Researcher: The target is the ATP-binding protein of a putrescine ABC transporter.

Its sequence is: MNDAIPRPQAKTRKALTPLLEIRNLTKSYDGQHAVDDVSLTIYKGEIFALLGASGCGKSTLLRMLAGFEQPSAGQIMLDGVDLSQVPPYLRPINMMFQSYALFPHMTVEQNIAFGLKQDKLPKAEIVSRVNEMLGLVHMQEFAKRKPHQLSGGQRQRVALARSLAKRPKLLLLDEPMGALDKKLRDRMQLEVVDILERVGVTCVMGHPRSGRGDDHGGAHRHYESWEICPDWRTRRDLRTSDHPLQC

The starting design, a 92-residue minibinder, is: NFEEKYDKRMKRMEEKREQFRENFDEEALEDFEEVFEFYKQALDRLKKEYEEAEDSGDSPEKLERLPKNFENFFLEFLQDVRGLQASYARRQ

This is the structural model for those sequences.
Amino acid sequence: MNDAIPRPQAKTRKALTPLLEIRNLTKSYDGQHAVDDVSLTIYKGEIFALLGASGCGKSTLLRMLAGFEQPSAGQIMLDGVDLSQVPPYLRPINMMFQSYALFPHMTVEQNIAFGLKQDKLPKAEIVSRVNEMLGLVHMQEFAKRKPHQLSGGQRQRVALARSLAKRPKLLLLDEPMGALDKKLRDRMQLEVVDILERVGVTCVMGHPRSGRGDDHGGAHRHYESWEICPDWRTRRDLRTSDHPLQC
Amino acid sequence: NFEEKYDKRMKRMEEKREQFRENFDEEALEDFEEVFEFYKQALDRLKKEYEEAEDSGDSPEKLERLPKNFENFFLEFLQDVRGLQASYARRQ
């Protein structure tokens, strides 16, 4: 028996503190379950991938977490608080959408600052946070550029920085690479995971299931129709995983 | 159809405007109007692009993609408005 591959437990075992607890969550439209009795716990600092075909309920689940859709049944606990008791605008959750919605007439630094200005932070603090975010995504030299002067990957980095600038407890990414070509998508997945790991933000991201196995630049990702395997962490490392997900 | 989706989303944006007028001061409404104008222009451009694609008989992928992009921009509008709501609620 020659098993030289390290076990996931030896690689990732520190104190596990739950952040997001989804309990028997269901969403129905006209008697059809878009999300059907989903239970799952996500821990602080964890980057969790939801794999599955487009239309299998990933976006609906993410929208329920963000407060854009109301559950039909079940419960969502965030940091010990039942989200049904929290108005959506007070939830410390930020969602990054597929479109990488950047304001085309604003510079990179203006796009990142946008939500901070809406929170009425002092100007000096806004400048400091924007500079921090530019450093995190390695976009310092592009601060004065506008979105049309950026590559697709650079626009993604700016959108990520904008989403992180408000320091959410939970970041939601709905198919963040969906707008990029396949080769760029595979590279950007690794870069996004690296950034999120350095920041330590808890993240849930939706990934499309590959229909032909070439959506990831020749590397196979774990995918299932939004079912969650208990040992997800070892199969969700987008930088190293080539094996199908087993439940 | 897309025209009905556009009308419903615009109505919801106007309802948010009225909520700000009713519950917050002029400073909050000015900040809201800035957010409103940015997203309204983006949504109007997507509507125009959809109508042009529909009239020209463009690909089914484009006609399916544009309404999804429209909905995502609308949800981003709601998310930005929630940030503004939270900021002004803290001042109370």

Where does it sit on the target?

Modeller: Its second helix lies against target F103, M106, F114 and K120. Its third runs across target F97, F68, P88 and Y89 and pairs with target R162. Every structure and binding outcome here is computed, and nothing is measured.

Researcher: With the starting design as the running best, what does the candidate D31W/R82P do?

Modeller: It is far less likely to bind, by the model. Binder D31, in helix 2, originally forms a salt bridge with target K120. Binder R82, in helix 3, hydrogen-bonds to the backbone of target A66 and G67 and rests against F68, P88 and Y89. The candidate cannot be placed reliably, so its contacts are unknown. Proline may disrupt the helix, but neither mutation is isolated.

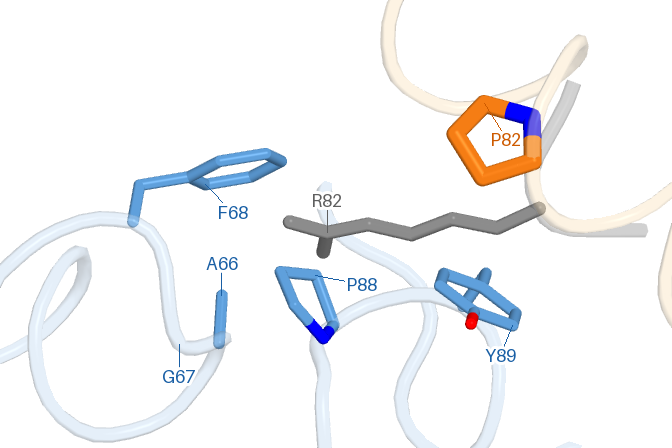
R82P near target A66, G67, F68, P88 and Y89, with the old side chain gray, the new one orange and target residues blue. Throughout, dashed lines are the polar contacts of just the one model drawn; only those that persist from model to model count as bonds in the text.

Researcher: What about D80M/R82Q, both in helix 3?

Modeller: Predicted affinity falls. Binder M80 touches target F103 as well as F114, but gives up aspartate's salt bridge with R162. Binder Q82 keeps only target P88 and Y89. Elsewhere, hydrogen bonds to target H105 and R63 appear, while some packing on N94 and Y89 goes. The gains apparently fail to cover the losses.

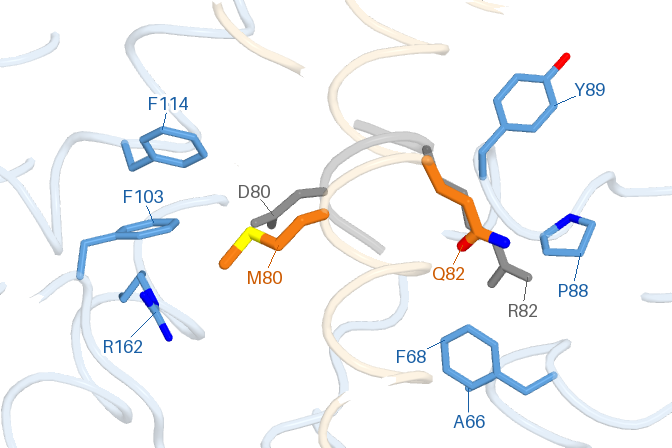
R82Q and D80M with target F68, P88, Y89, F103, F114 and R162.

Researcher: And N72Y/A89W, which puts aromatic rings on that helix?

Modeller: The pair is predicted to destabilize the complex. Binder Y72 keeps asparagine's contact with target F97 and adds Q98, while binder W89 lies against target Y89, which alanine only grazes. These added contacts don't explain the decline.

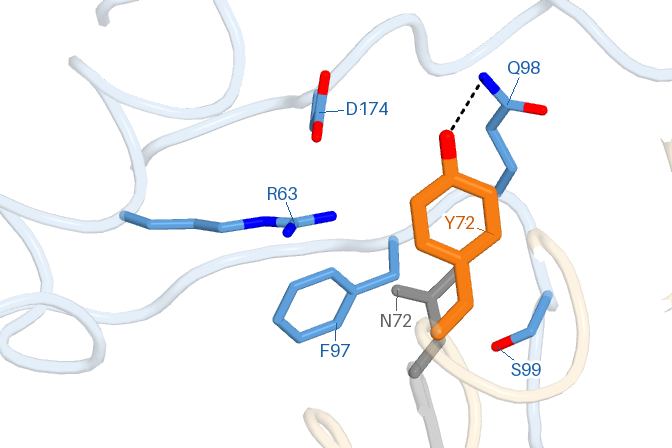
N72Y among target R63, F97, Q98, S99 and D174.

Researcher: How does L75H/A86G fare, also in helix 3?

Modeller: Predicted affinity falls sharply. Binder H75 meets the same target residues as leucine, R63, F68 and F97, but a polar ring probably suits those phenylalanines less well. Binder G86 loses most of alanine's contact with target Y89 and may loosen the helix. Either mutation could contribute.

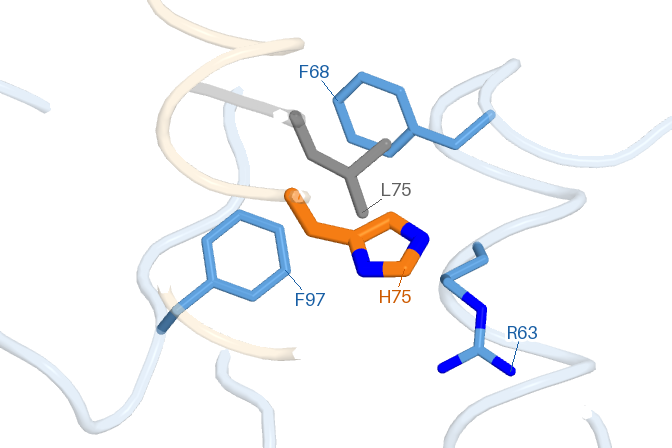
L75H beside target R63, F68 and F97.

Researcher: Over in helix 2, what comes of E34D/V35E?

Modeller: The model makes this candidate much less likely to bind, and finds no dependable placement for it. Originally, binder E34 has no consistent target contact, while binder V35 sits against target F114. A charge beside that ring is plausibly costly, though aspartate's weaker preference for helices could also matter.

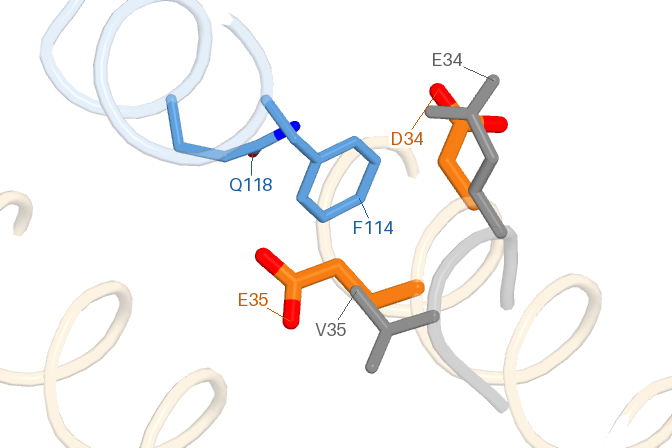
V35E and E34D with target F114 and Q118.

Researcher: What happens with F38W/A86N, a mutation in each contacting helix?

Modeller: Binding becomes less likely, by the model. Binder F38 contacts target F103, M106 and F114, whereas tryptophan lies against L102, F103 and P104. Binder N86 stays on target Y89 and adds a hydrogen bond to its backbone. The larger ring may fit less well, or asparagine may weaken the helix.

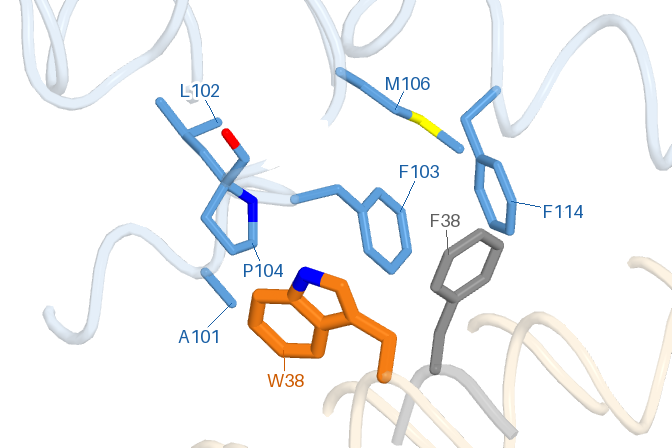
F38W among target L102, F103, P104, M106 and F114.

Researcher: And the leucines of D31L/G83L?

Modeller: They lower predicted affinity. Binder L31 trades the salt bridge with target K120 for packing against F114 and Q118. In helix 3, binder L83 also reaches target F114, where glycine only skims Q118, D119 and K166. The extra nonpolar contact may not repay the lost charge pair.

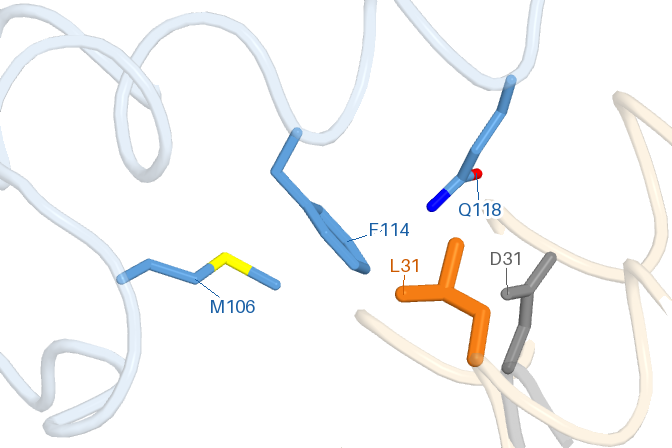
D31L near target M106, F114 and Q118, with the old binder laid onto the new pose.

Researcher: What does the model make of F38Q/R82M?

Modeller: It predicts a less stable complex, so the starting design remains the running best. Binder Q38 keeps phenylalanine's neighbours and adds a hydrogen bond to target H105, but offers less nonpolar surface. Binder M82 still covers target F68, P88 and Y89, yet loses arginine's bonds to the A66 and G67 backbone. Either loss could account for the result.

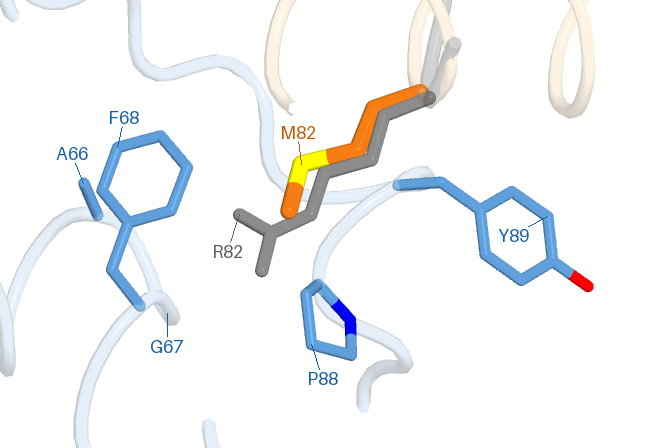
R82M against target A66, G67, F68, P88 and Y89.

Researcher: How about F73Y/L84V in helix 3?

Modeller: Predicted affinity rises, and this candidate becomes the running best. Binder Y73 keeps phenylalanine's contact with target A101 and adds S99, a polar neighbour that may suit its hydroxyl. Binder position 84 only brushes target Q118 with either side chain, and binder E27 gains packing against target K120. Tyrosine makes the more visible change, but the credit belongs to the pair.

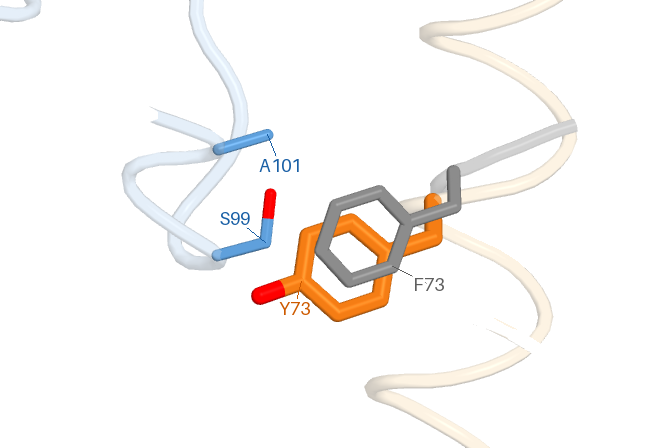
F73Y beside target S99 and A101.

Researcher: Carrying those forward, what does Y73K/D80N give?

Modeller: A candidate less likely to bind, by the model. Binder K73 hardly reaches tyrosine's partners, target S99 and A101. Binder N80 touches target F114 but lacks the charge for the R162 salt bridge. New packing by binder Y39 and R90 apparently doesn't compensate. As with D80M, removing the acid accompanies a decline.

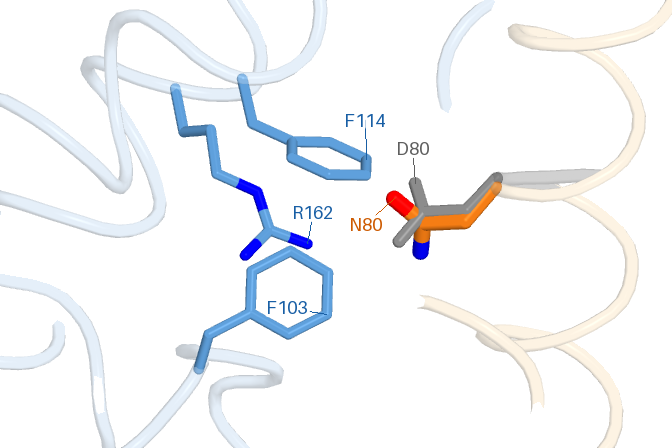
D80N with target F103, F114 and R162.

Researcher: And R82M/S87T, toward the end of helix 3?

Modeller: That is predicted to destabilize the complex greatly. Binder M82 again loses the backbone bonds to target A66 and G67. Binder T87 keeps serine's hydrogen bond to the target Q118 backbone and adds packing there. Methionine is the recurring suspect, although threonine's branching could also strain the helix.

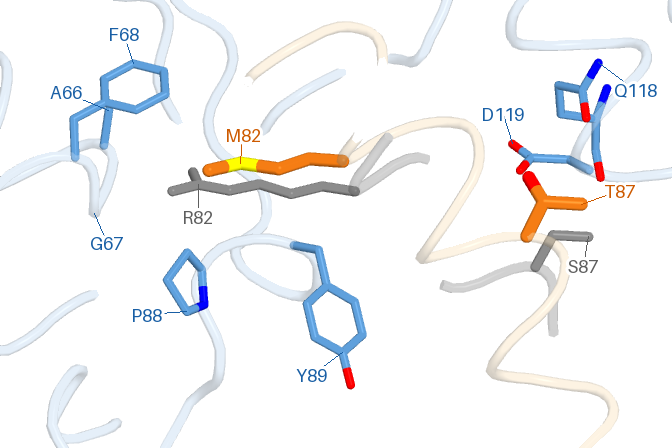
R82M and S87T with target A66, G67, F68, Y89, Q118 and D119.

Researcher: What follows from F38Y/E76D?

Modeller: A steep fall in predicted affinity. In the running best, binder F38 lies along the target loop from A101 to P104, whereas tyrosine sits against F103, M106 and F114. In helix 3, binder D76 retains target F97 but loses glutamate's hydrogen bond to S99, perhaps because it is shorter. The two effects cannot be separated.

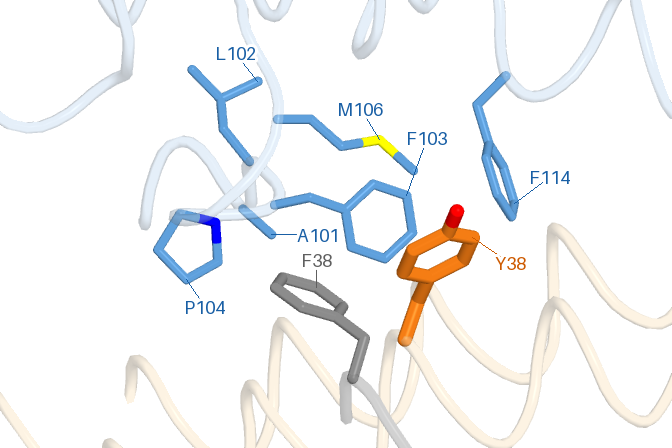
F38Y among target A101, L102, F103, P104, M106 and F114.

Researcher: How does D31N/L75H compare with the running best?

Modeller: By the model, it is far less likely to bind. Binder N31 touches target Q118 instead of pairing with K120, and binder H75 keeps target F68 and F97 but loses R63. Both candidates containing L75H fare very poorly, suggesting that this aromatic patch prefers leucine, though the missing salt bridge may add to the cost.

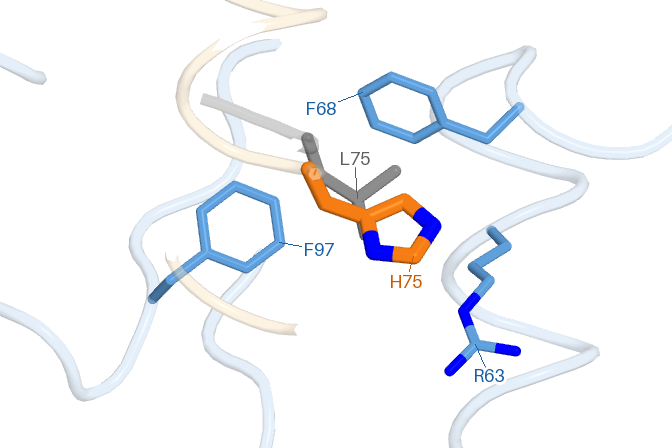
L75H with target R63, F68 and F97.

Researcher: What about Y73L/A86G?

Modeller: Predicted affinity is essentially unchanged, and the running best stays. Binder L73 has only glancing contact with target S99 and A101, where tyrosine packs. Binder position 86 just grazes target Y89 and L90, before and after. Unless the mutations offset each other, the ring at 73 is dispensable, and histidine is the likelier cause of the L75H/A86G result.

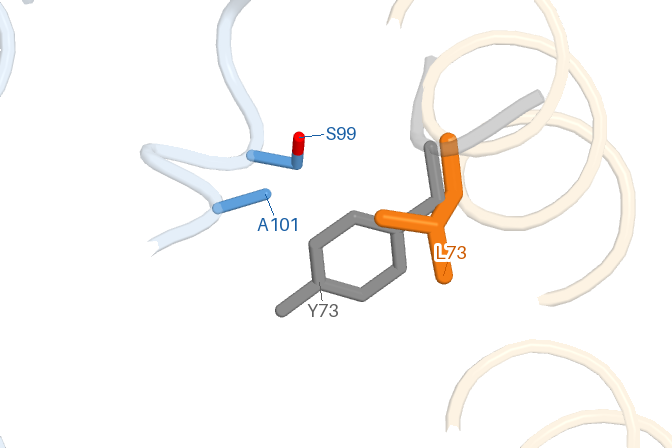
Y73L beside target S99 and A101.

Researcher: And N72D/R82W?

Modeller: These mutations are predicted to stabilize the complex, and both join the running best. Binder D72 keeps target F97 and adds hydrogen bonds to the side chain and backbone of S99. Binder W82 replaces arginine's bonds to target A66 and G67 with packing, while still covering F68, P88 and Y89. Binder N69 gains a hydrogen bond to target S99 as binder E76 loses its own, and binder F38 leaves target L102. Either mutation may drive the gain, but a broad ring seems able to stand in for arginine.

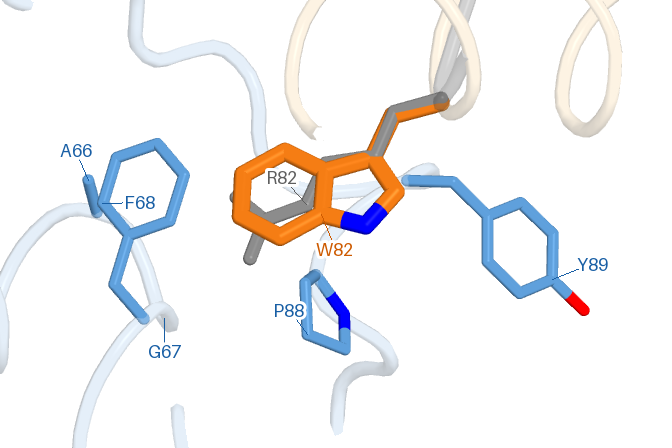
R82W against target A66, G67, F68, P88 and Y89.

Researcher: From there, what does K68R/L75I in helix 3 do?

Modeller: Computed affinity drops a long way. Binder R68 makes a hydrogen bond to target Q98 and a salt bridge with E175, where lysine has no lasting contact. However, binder I75 loses target R63 while keeping F68 and F97, and binder N69 loses its bond to target S99. Isoleucine branches nearer the backbone than leucine, so shape may matter here as well as hydrophobicity.

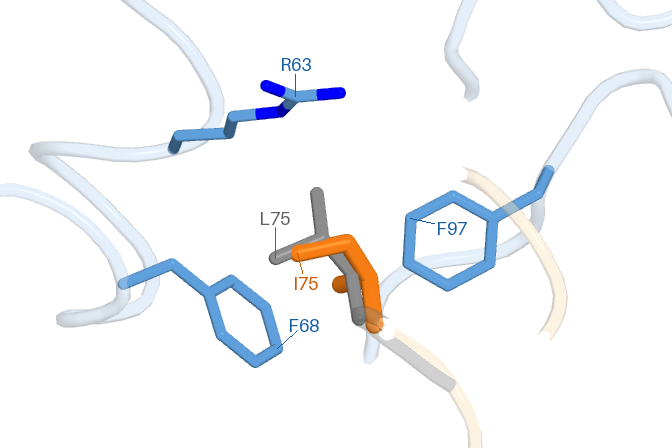
L75I beside target R63, F68 and F97.

Researcher: Which design is best overall?

Modeller: The one carrying N72D/F73Y/R82W/V84 in place of the starting residues, that is, F73Y/L84V followed by N72D/R82W. By the model, it is far more likely to bind than the starting design, and its interface is confidently predicted.

Its sequence is: NFEEKYDKRMKRMEEKREQFRENFDEEALEDFEEVFEFYKQALDRLKKEYEEAEDSGDSPEKLERLPKNFEDYFLEFLQDVWGVQASYARRQ

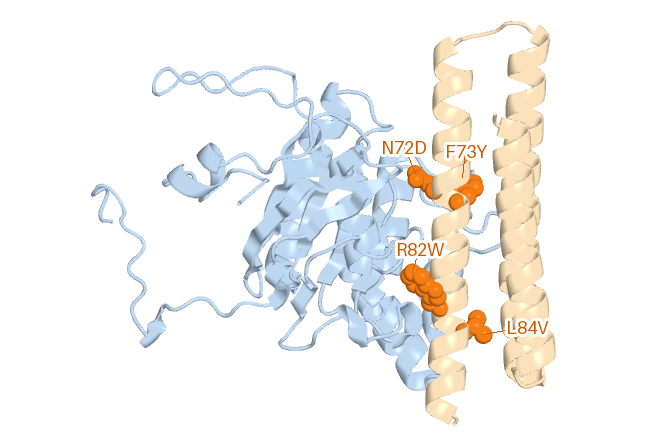
The final complex, with the target pale blue, the binder pale orange and side chains that differ from the start as orange spheres.

Researcher: So what does this target want from a binder?

Modeller: The mutations come in pairs, so single-position preferences are inferences. The predictions favor a nonpolar centre: binder L75 against target R63, F68 and F97, binder L78 on target F68, and a broad side chain such as binder W82 reaching from target A66 and G67 to Y89. In helix 2, they favor binder V35 on target F114 and binder F38 on the target loop around F103.

Around that centre, they favor acids at binder 27 and 31 for target K120, and at binder 80 for target R162. Short polar side chains at binder 69 and 72 hydrogen-bond to target S99, binder E76 reaches the target A101 backbone, and binder Q79 bonds to target N94 and M95. Binder 73 seems to accept tyrosine or leucine.

The predictions discourage histidine or isoleucine at binder 75, proline, glutamine or methionine at 82, an acid at 35, replacing F38, shortening E76, and neutralizing D31 or D80. Extra contacts alone are a poor guide, since several candidates add them and still lose predicted affinity.